A phenylalanine on a loop of the target, a DUF2690 domain-containing protein from Actinomycetes, is the landmark of this binding site. Two helices of an 84-residue minibinder close around its ring, while a binder loop runs along a nearby target strand. All structures and changes in binding described here come from computation, not measurement.

Target sequence: MKHRTTLMRTAAAILLAGGGLLAGTPAHAAAAACSGSACDGKDPSVYCQGDARTVQSLRLGQALLELRYSPSCRAAWARISNAGYDTRDQFTPYATVHRNSDGREYSCSVPNGDTDCYTRMVNDANVTSYAKGMWDSGARIYEDRTGSY

Starting binder: QFEFLKNMSPLDMYKYFKKDKKLFEEFEKFYKKDPKEVFKYFKEYMEKKGFTKNGDFTEEQMKKMFENNMKRLIRKLKKYFKNQ

Folding the sequences together gives this model.
């Protein structure tokens, strides 16, 4: 009974929370890391980017379209990069994450003067998603989607 | 009235209007007369599709993006029809 309340884990947690470890434990300080459907519409740079990897990708001319996935969050989002545009004949580049189960989408547009953007997340636990996007070179419109993950 | 534009990106609008020059001309007249209504459709489209870059766009950012896209759209369509 007292042994269950000895709090050896609590003491260890206190030691782990020492000043230096506080600086080194951003995931615990941000303990609001989401998982699955709790990630819907959330910003991946705040929650899930730390263990994210590209699981699908393709080129839209010079631009790179990626489906990003965080295993710890079980969430996906889209990113487009190298998507600069500055001619009178270029439409604004975009990327979209699309969840196959219900069609939920989030999109991002590359602002004038920028070269990239990323979307908010969708749950990708026990479902699949893909990225779609567009980059306009001025001479040709590149529009495509990745495979699903 | 061009309410259906609330379901279209500027690229969708390009694909749509290049099929019918007279309809594009009617749209351009409508846009010049009432740019606020077309901007309203653009905002509805953007919101429905969840467009962001690291956060929500401000009204001013959306207005600038809209104006740039409309300029590009109209220029692309005029170039397309000139080359017909």
């Amino acid at each position: 009974m007292k042994h269950r309340t000895t709090l050896m884990r609590t003491a260890a947690a206190i030691l782990l929370a020492g000043g230096g470890l506080l600086a080194g434990t951003p995931a615990h300080a941000a303990a609001a890391a989401c998982s699955g459907s709790a990630c819907d519409g959330k910003d991946p740079s705040v929650y899930c980017q730390g263990d994210a990897r590209t699981v699908q990708s393709l080129r839209l001319g010079q631009a790179l379209l990626e489906l990003r996935y965080s295993p710890s969050c079980r969430a996906a989002w889209a990113r487009i990069s190298n998507a600069g545009y500055d001619t009178r004949d270029q439409f604004t580049p975009y990327a979209t994450v699309h969840r196959n189960s219900d069609g939920r989408e989030y999109s991002c547009s590359v602002p004038n003067g920028d070269t990239d953007c990323y979307t908010r997340m969708v749950n990708d636990a026990n479902v699949t998603s893909y990225a779609k996007g567009m980059w306009d070179s001025g001479a040709r419109i590149y529009e495509d989607r990745t495979g699903s993950y | 009235q061009f309410e259906f534009l609330k379901n279209m990106s500027p690229l969708d609008m390009y694909k749509y209007f290049k099929k019918d020059k007279k309809l594009f001309e009617e749209f351009e007249k409508f846009y010049k007369k009432d740019p606020k209504e077309v901007f309203k459709y653009f905002k509805e489209y953007m919101e429905k599709k969840g467009f962001t870059k690291n956060g929500d766009f401000t009204e001013e950012q959306m207005k600038k993006m809209f104006e740039n896209n409309m300029k590009r759209l109209i220029r692309k369509l005029k170039k397309y029809f000139k080359n017909q």

That phenylalanine, Phe91, meets binder Pro10, Leu11 and Tyr14 from helix 2 and Arg72, Leu73 and Lys76 from helix 5. The binder loop following helix 4 pairs its backbone with target Ser107. Each step makes one or two mutations in the template, the best binder so far.

Step 1 puts glutamine in place of Met46, a helix 4 residue with no lasting target contact, and methionine in place of Asn54, which hydrogen-bonds from the loop to target Tyr118. Predicted binding is unchanged. Met54 lies against target Tyr118, Thr119 and Arg120, perhaps offsetting the loss of the hydrogen bond and of salt bridges to target Arg120 and Asp89.

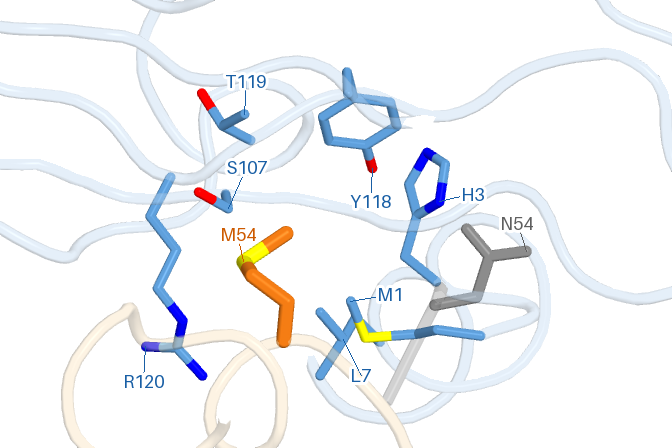
Methionine (orange) in place of Asn54 (gray), with target residues including Tyr118, Thr119 and Arg120 in blue. Only one of the repeated predictions is pictured each time, with dashes for its possible hydrogen bonds; the discussion ignores those that don't recur across predictions.

Step 2 tries glutamate in place of Phe51, a loop residue resting on target Tyr94, Ser107 and Cys108, and glutamine in place of Met65, which grazes target Ser109 from helix 5. The variant is predicted to bind about as well. Glu51 leaves Tyr94 but hydrogen-bonds to Ser109, so a polar contact may compensate for lost aromatic packing.

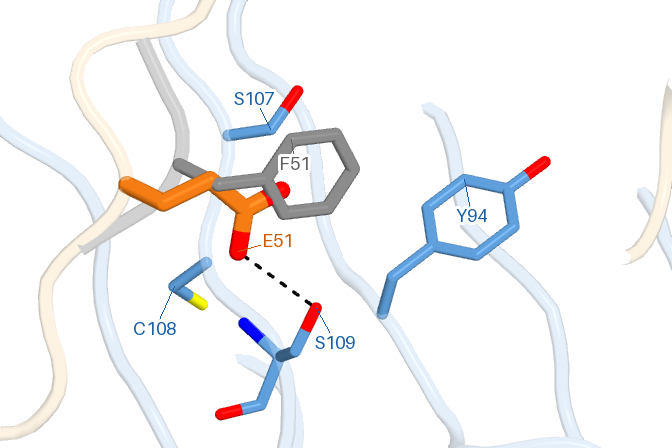
Glutamate in place of Phe51, beside target Tyr94, Ser107, Cys108 and Ser109.

Step 3 places tryptophan in place of Lys49 and isoleucine in place of Asn54. The lysine, in helix 4, forms a salt bridge with target Glu105 and a backbone hydrogen bond to Ser107; the asparagine bonds to target Tyr118. Predicted binding is reduced. No reliable bound arrangement emerges, so contacts cannot explain the result.

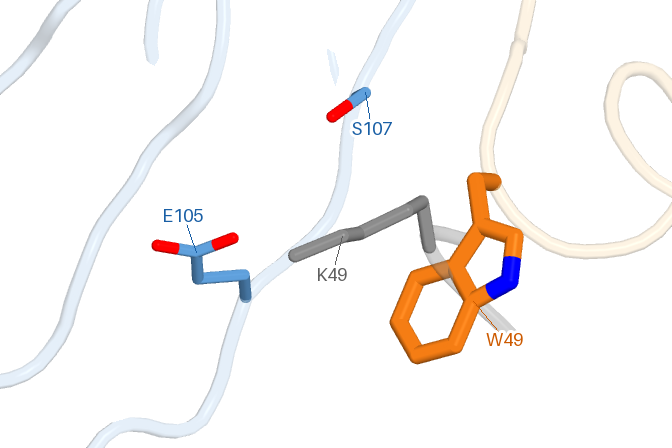
Tryptophan in place of Lys49, with target Glu105 and Ser107.

Step 4 uses arginine in place of Lys76, which touches target Phe91, pairs with Asp136 and hydrogen-bonds to the Asp89 backbone. Predicted binding holds steady. Arginine loses the hydrogen bond but keeps the packing and salt bridge, suggesting that either long, positive side chain serves.

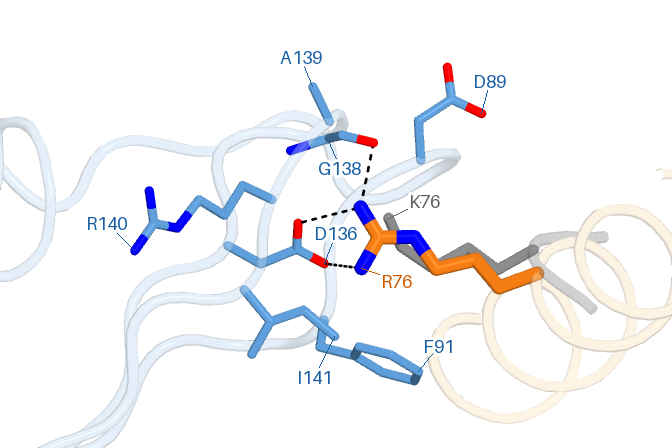
Arginine in place of Lys76, near target Asp89, Phe91 and Asp136.

Step 5 combines tyrosine in place of Phe51, on the target strand, with lysine in place of Arg72, which lies against target Gln90 and Phe91 and bonds to the Gln90 backbone. There is little change in predicted binding. The binder shifts and its Leu73 leaves Phe91, but both new side chains cover much the same surfaces as before, which may suffice.

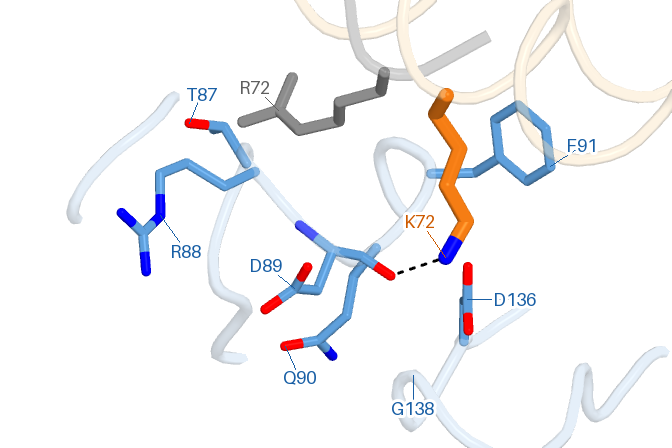
Lysine in place of Arg72, near target Asp89, Gln90 and Phe91.

Step 6 introduces isoleucine in place of Phe51 and glutamate in place of Thr52, which meet target Ser107 through packing and backbone pairing, respectively. Predicted binding stays level. In a shifted pose, Ile51 touches only Ser107 and Glu52 has no stable partner. The contacts do not show why these losses are tolerated.

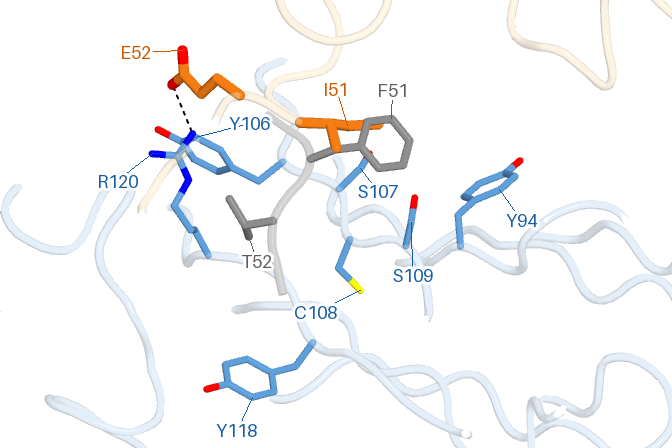
Isoleucine in place of Phe51 and glutamate in place of Thr52, with target Tyr94 and the strand around Ser107.

Step 7 puts glutamate in place of Asp56, the loop's salt-bridge partner for target Arg120. Predicted binding is unchanged. The longer side chain keeps the charge but loses the bridge, which probably contributes little, as is common for ion pairs exposed to water.

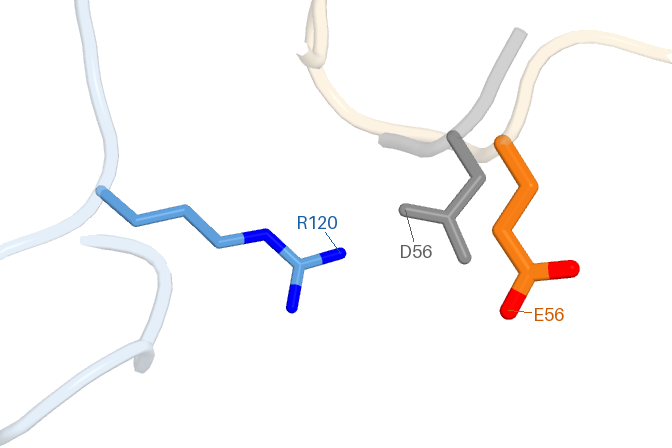
Glutamate in place of Asp56, with target Arg120.

Step 8 tests tyrosine in place of Asn54, the hydrogen-bond partner of target Tyr118. This design is predicted to bind no better or worse. The ring settles against target Gly41 and Arg120, possibly balancing losses elsewhere, including the salt bridge from binder Arg75 to target Asp89.

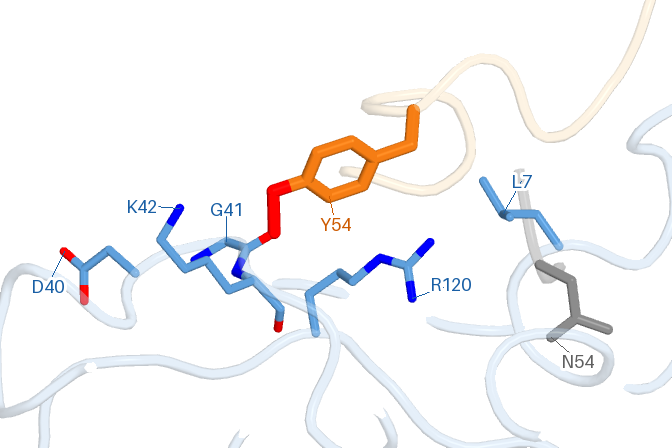
Tyrosine in place of Asn54, near target Gly41 and Arg120.

Step 9, still working from the starting binder, pairs methionine in place of Gly50 with alanine in place of Arg72. The loop glycine bonds backbone to backbone with target Ser107, and the arginine contacts target Gln90 and Phe91. Predicted binding is greatly improved, and this variant becomes the template.

Met50 spreads over target Tyr94, Ser107, Cys108 and Ser109, while binder Phe51 now pairs its backbone with Ser107 and Ser109. Ala72 fits against target Asp89 and Phe91. Methionine plausibly supplies packing that glycine cannot, and alanine may let helix 5 sit more comfortably, but their contributions cannot be separated.

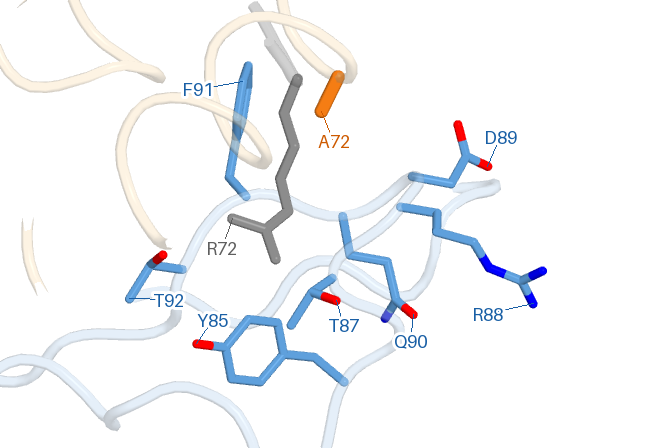
Alanine in place of Arg72, beside target Asp89, Gln90 and Phe91.

Step 10 has serine in place of Asn69, a helix 5 residue that hydrogen-bonds to both the backbone and side chain of target Thr92. The variant is predicted to bind far worse. Serine merely brushes target Phe91, and the binder loop loses bonds to target Ser109, Asp114 and Asp116. Serine is probably too short to replace an amide that can donate and accept hydrogen bonds at Thr92.

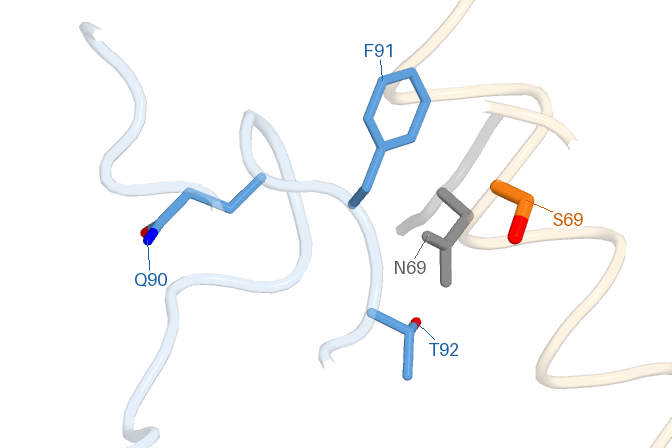
Serine in place of Asn69, with target Gln90, Phe91 and Thr92.

Step 11 puts glycine in place of Met50, which covers target Tyr94 and the Ser107 strand, and arginine in place of Lys76, which contacts target Phe91 and Asp136. Predicted binding is reduced. Gly50 only skims target Tyr106, and binder Phe51 loses its backbone pairing. Arg76 keeps its partners and adds target Ile141 and Gly138. Since arginine was tolerated in step 4, removing methionine is the likelier cause.

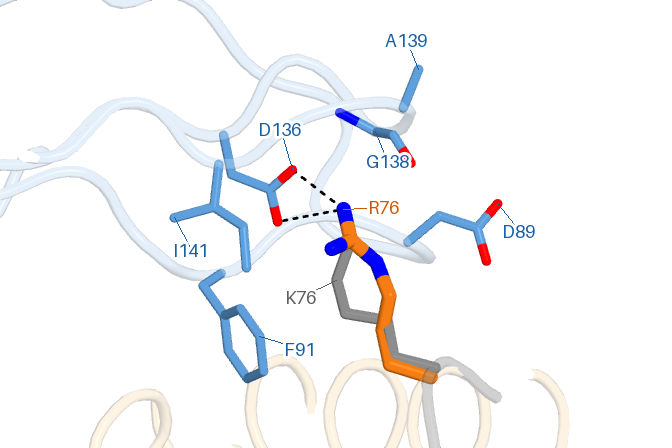
Arginine in place of Lys76, among target Phe91, Asp136, Gly138 and Ile141.

Step 12 brings proline in place of Lys53 and methionine in place of Phe57, both in the loop. The lysine bridges to target Asp114 and Asp116 and contacts Tyr118; the phenylalanine rests on target Ser109 and Pro111. Predicted binding is essentially unchanged. Neither replacement maintains a target contact, suggesting that the old interactions are dispensable in this template.

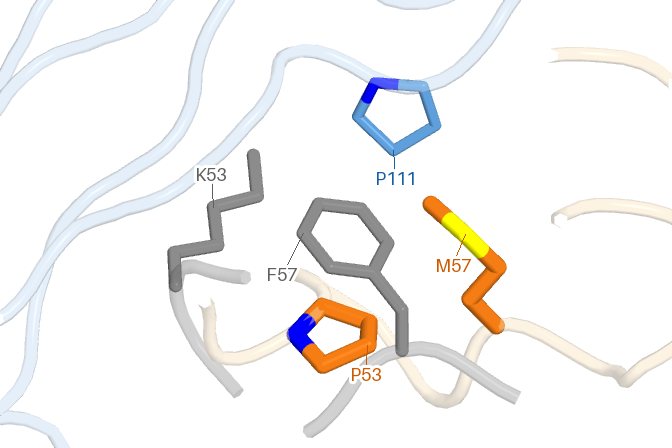
Proline in place of Lys53 and methionine in place of Phe57, with target Pro111.

Step 13 tries valine in place of Met50, on the target strand, and arginine in place of Ala72, beside target Asp89 and Phe91. The result is predicted to bind worse. Valine reaches only target Cys108 and Ser109. Arg72 gains a salt bridge to target Asp136 as binder Lys76 loses its own. Either diminished packing or competition between the positive side chains could be responsible.

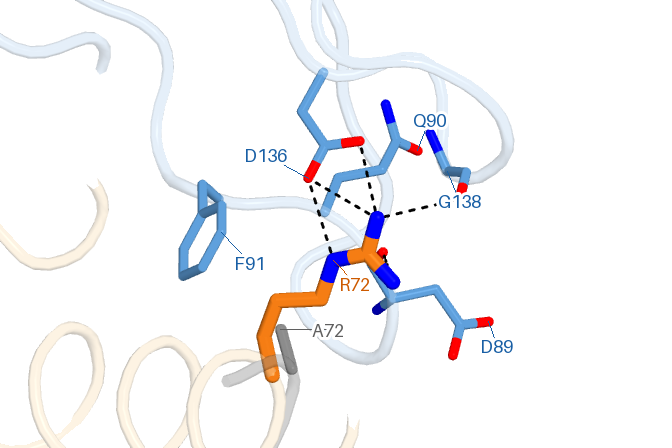
Arginine in place of Ala72, near target Asp89, Phe91 and Asp136.

Step 14 makes a single mutation, methionine in place of Lys53, the partner of target Asp114, Asp116 and Tyr118. Predicted binding remains about the same. Methionine retains only the packing against Tyr118, again implying that these salt bridges add little.

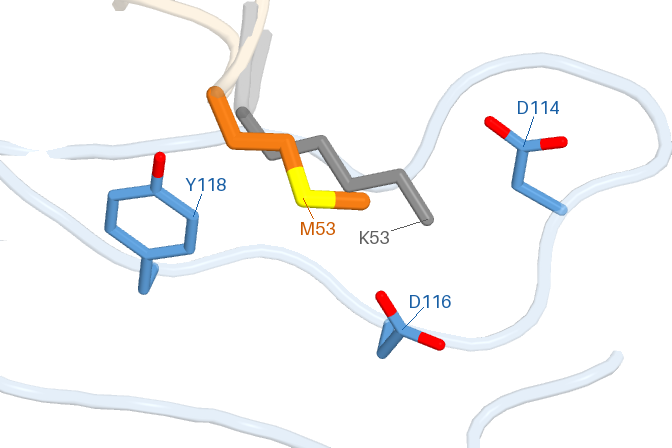
Methionine in place of Lys53, with target Asp114, Asp116 and Tyr118.

Step 15 combines valine in place of Leu11, which touches target Phe91, Ile141 and Glu143, with methionine in place of Phe57, on target Ser109 and Pro111. Predicted binding is improved, and both mutations enter the template. Val11 nestles against target Phe91, Met134 and Ile141, while Met57 has no persistent contact. Binder Lys49 regains the bridge to target Glu105 lost in step 9, although binder Phe51 loses its backbone pairing. Compact valine may suit the hydrophobic patch, but the loop's rearrangement could also contribute.

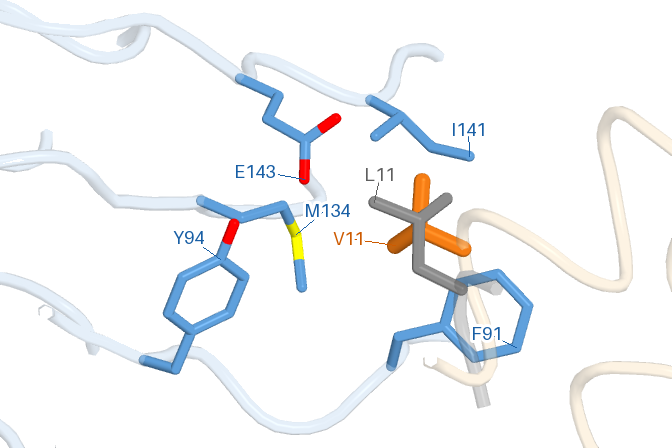
Valine in place of Leu11, facing target Phe91, Met134 and Ile141.

Step 16 puts methionine in place of Lys53, which in this template only grazes target Arg120. The design is predicted to bind better and becomes the template. Met53 lies on target Ser109 and Pro111, and binder Thr52 gains backbone pairing with target Ser107 and Ser109. The same mutation was neutral in step 14, when binder Phe57 was still present. Its departure may have freed the Pro111 surface, illustrating how a mutation's value can depend on its neighbors.

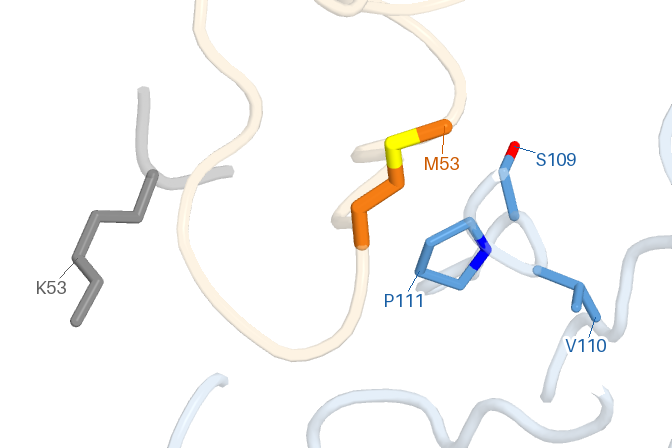
Methionine in place of Lys53, beside target Ser109, Val110 and Pro111.

Step 17 tests glutamate in place of Asn68, which leans on target Thr87 from helix 5. Predicted binding is unchanged. Glutamate keeps that contact and adds a hydrogen bond to target Asn112, which may only repay the cost of displacing water.

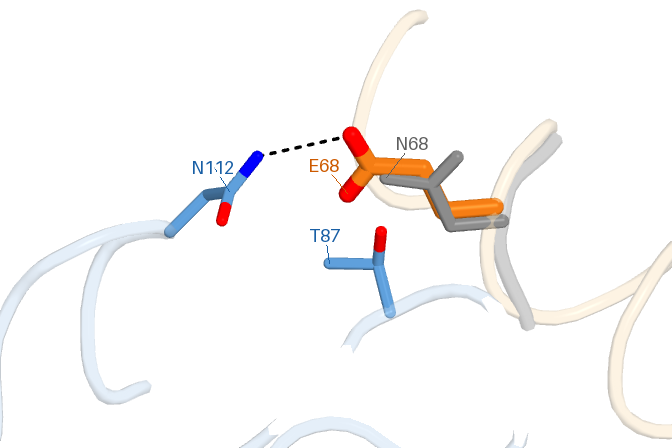
Glutamate in place of Asn68, with target Thr87 and Asn112.

Step 18 introduces leucine in place of Phe51, now covering target Tyr94 and Ser107 through Ser109, and alanine in place of Met57, in glancing contact with Ser109. Predicted binding is reduced. Neither new residue stays against the target, and binder Met50 loses its backbone bond to Ser107. Position 51 tolerated substitutions in the starting binder, so the ring may matter more in the rearranged loop, though an effect of Ala57 cannot be excluded.

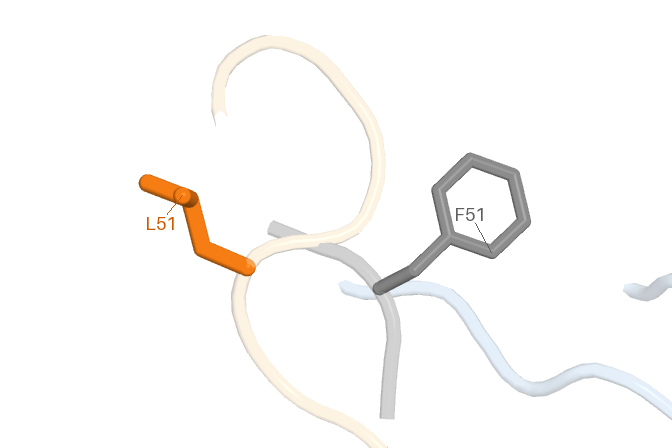
Leucine in place of Phe51, with no target residue near enough to show.

Step 19 uses serine in place of Thr52, which hydrogen-bonds to the backbone of target Ser107 and Ser109. Predicted binding stays the same, and the template is retained. Serine preserves these bonds, so threonine's methyl group appears unnecessary.

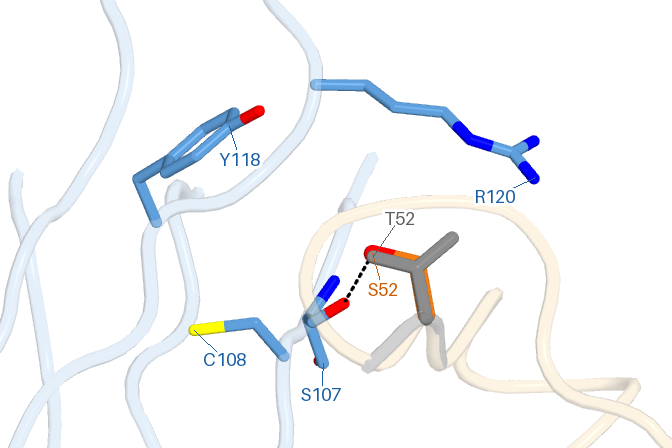
Serine in place of Thr52, near target Ser107 and Cys108.

The best design overall comes from step 16. It carries Val11, Met50, Met53, Met57 and Ala72, has a confidently modelled interface, and is predicted to bind far better than the starting binder.

Final binder: QFEFLKNMSPVDMYKYFKKDKKLFEEFEKFYKKDPKEVFKYFKEYMEKKMFTMNGDMTEEQMKKMFENNMKALIRKLKKYFKNQ

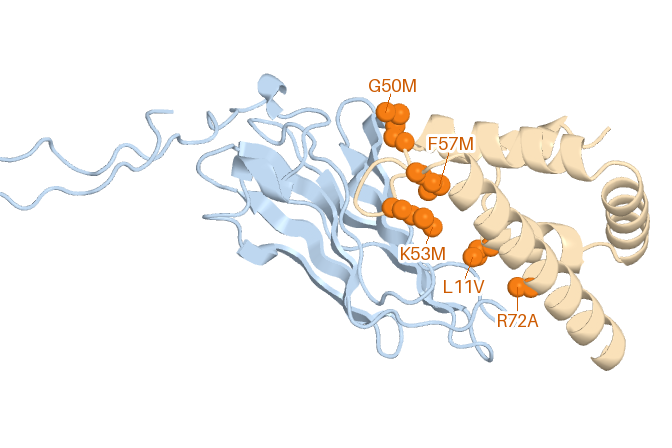
The final complex, with the target pale blue, the binder pale orange and side chains that differ from the start as orange spheres.

For this target, the predictions favor a hydrophobic enclosure around Phe91, built from binder Pro10, Val11, Tyr14, Ala72 and Leu73, with the smaller residues at 11 and 72 each supported only alongside another mutation. Beside it, they favor keeping the amide of binder Asn69 on target Thr92 and a long, positive side chain at 76 near target Asp136.

Along target Ser107 to Pro111, they favor backbone pairing supported by substantial nonpolar side chains: binder Met50, Phe51 and, in the template carrying Val11 and Met57, Met53. Threonine or serine serves at 52, while salt bridges from binder positions 53 and 56 appear optional. The clearest mutation to avoid is serine in place of Asn69. Paired mutations also argue, less directly, against glycine or valine at 50, trimming 51 and 57 together, and putting bulky hydrophobic residues at both 49 and 54.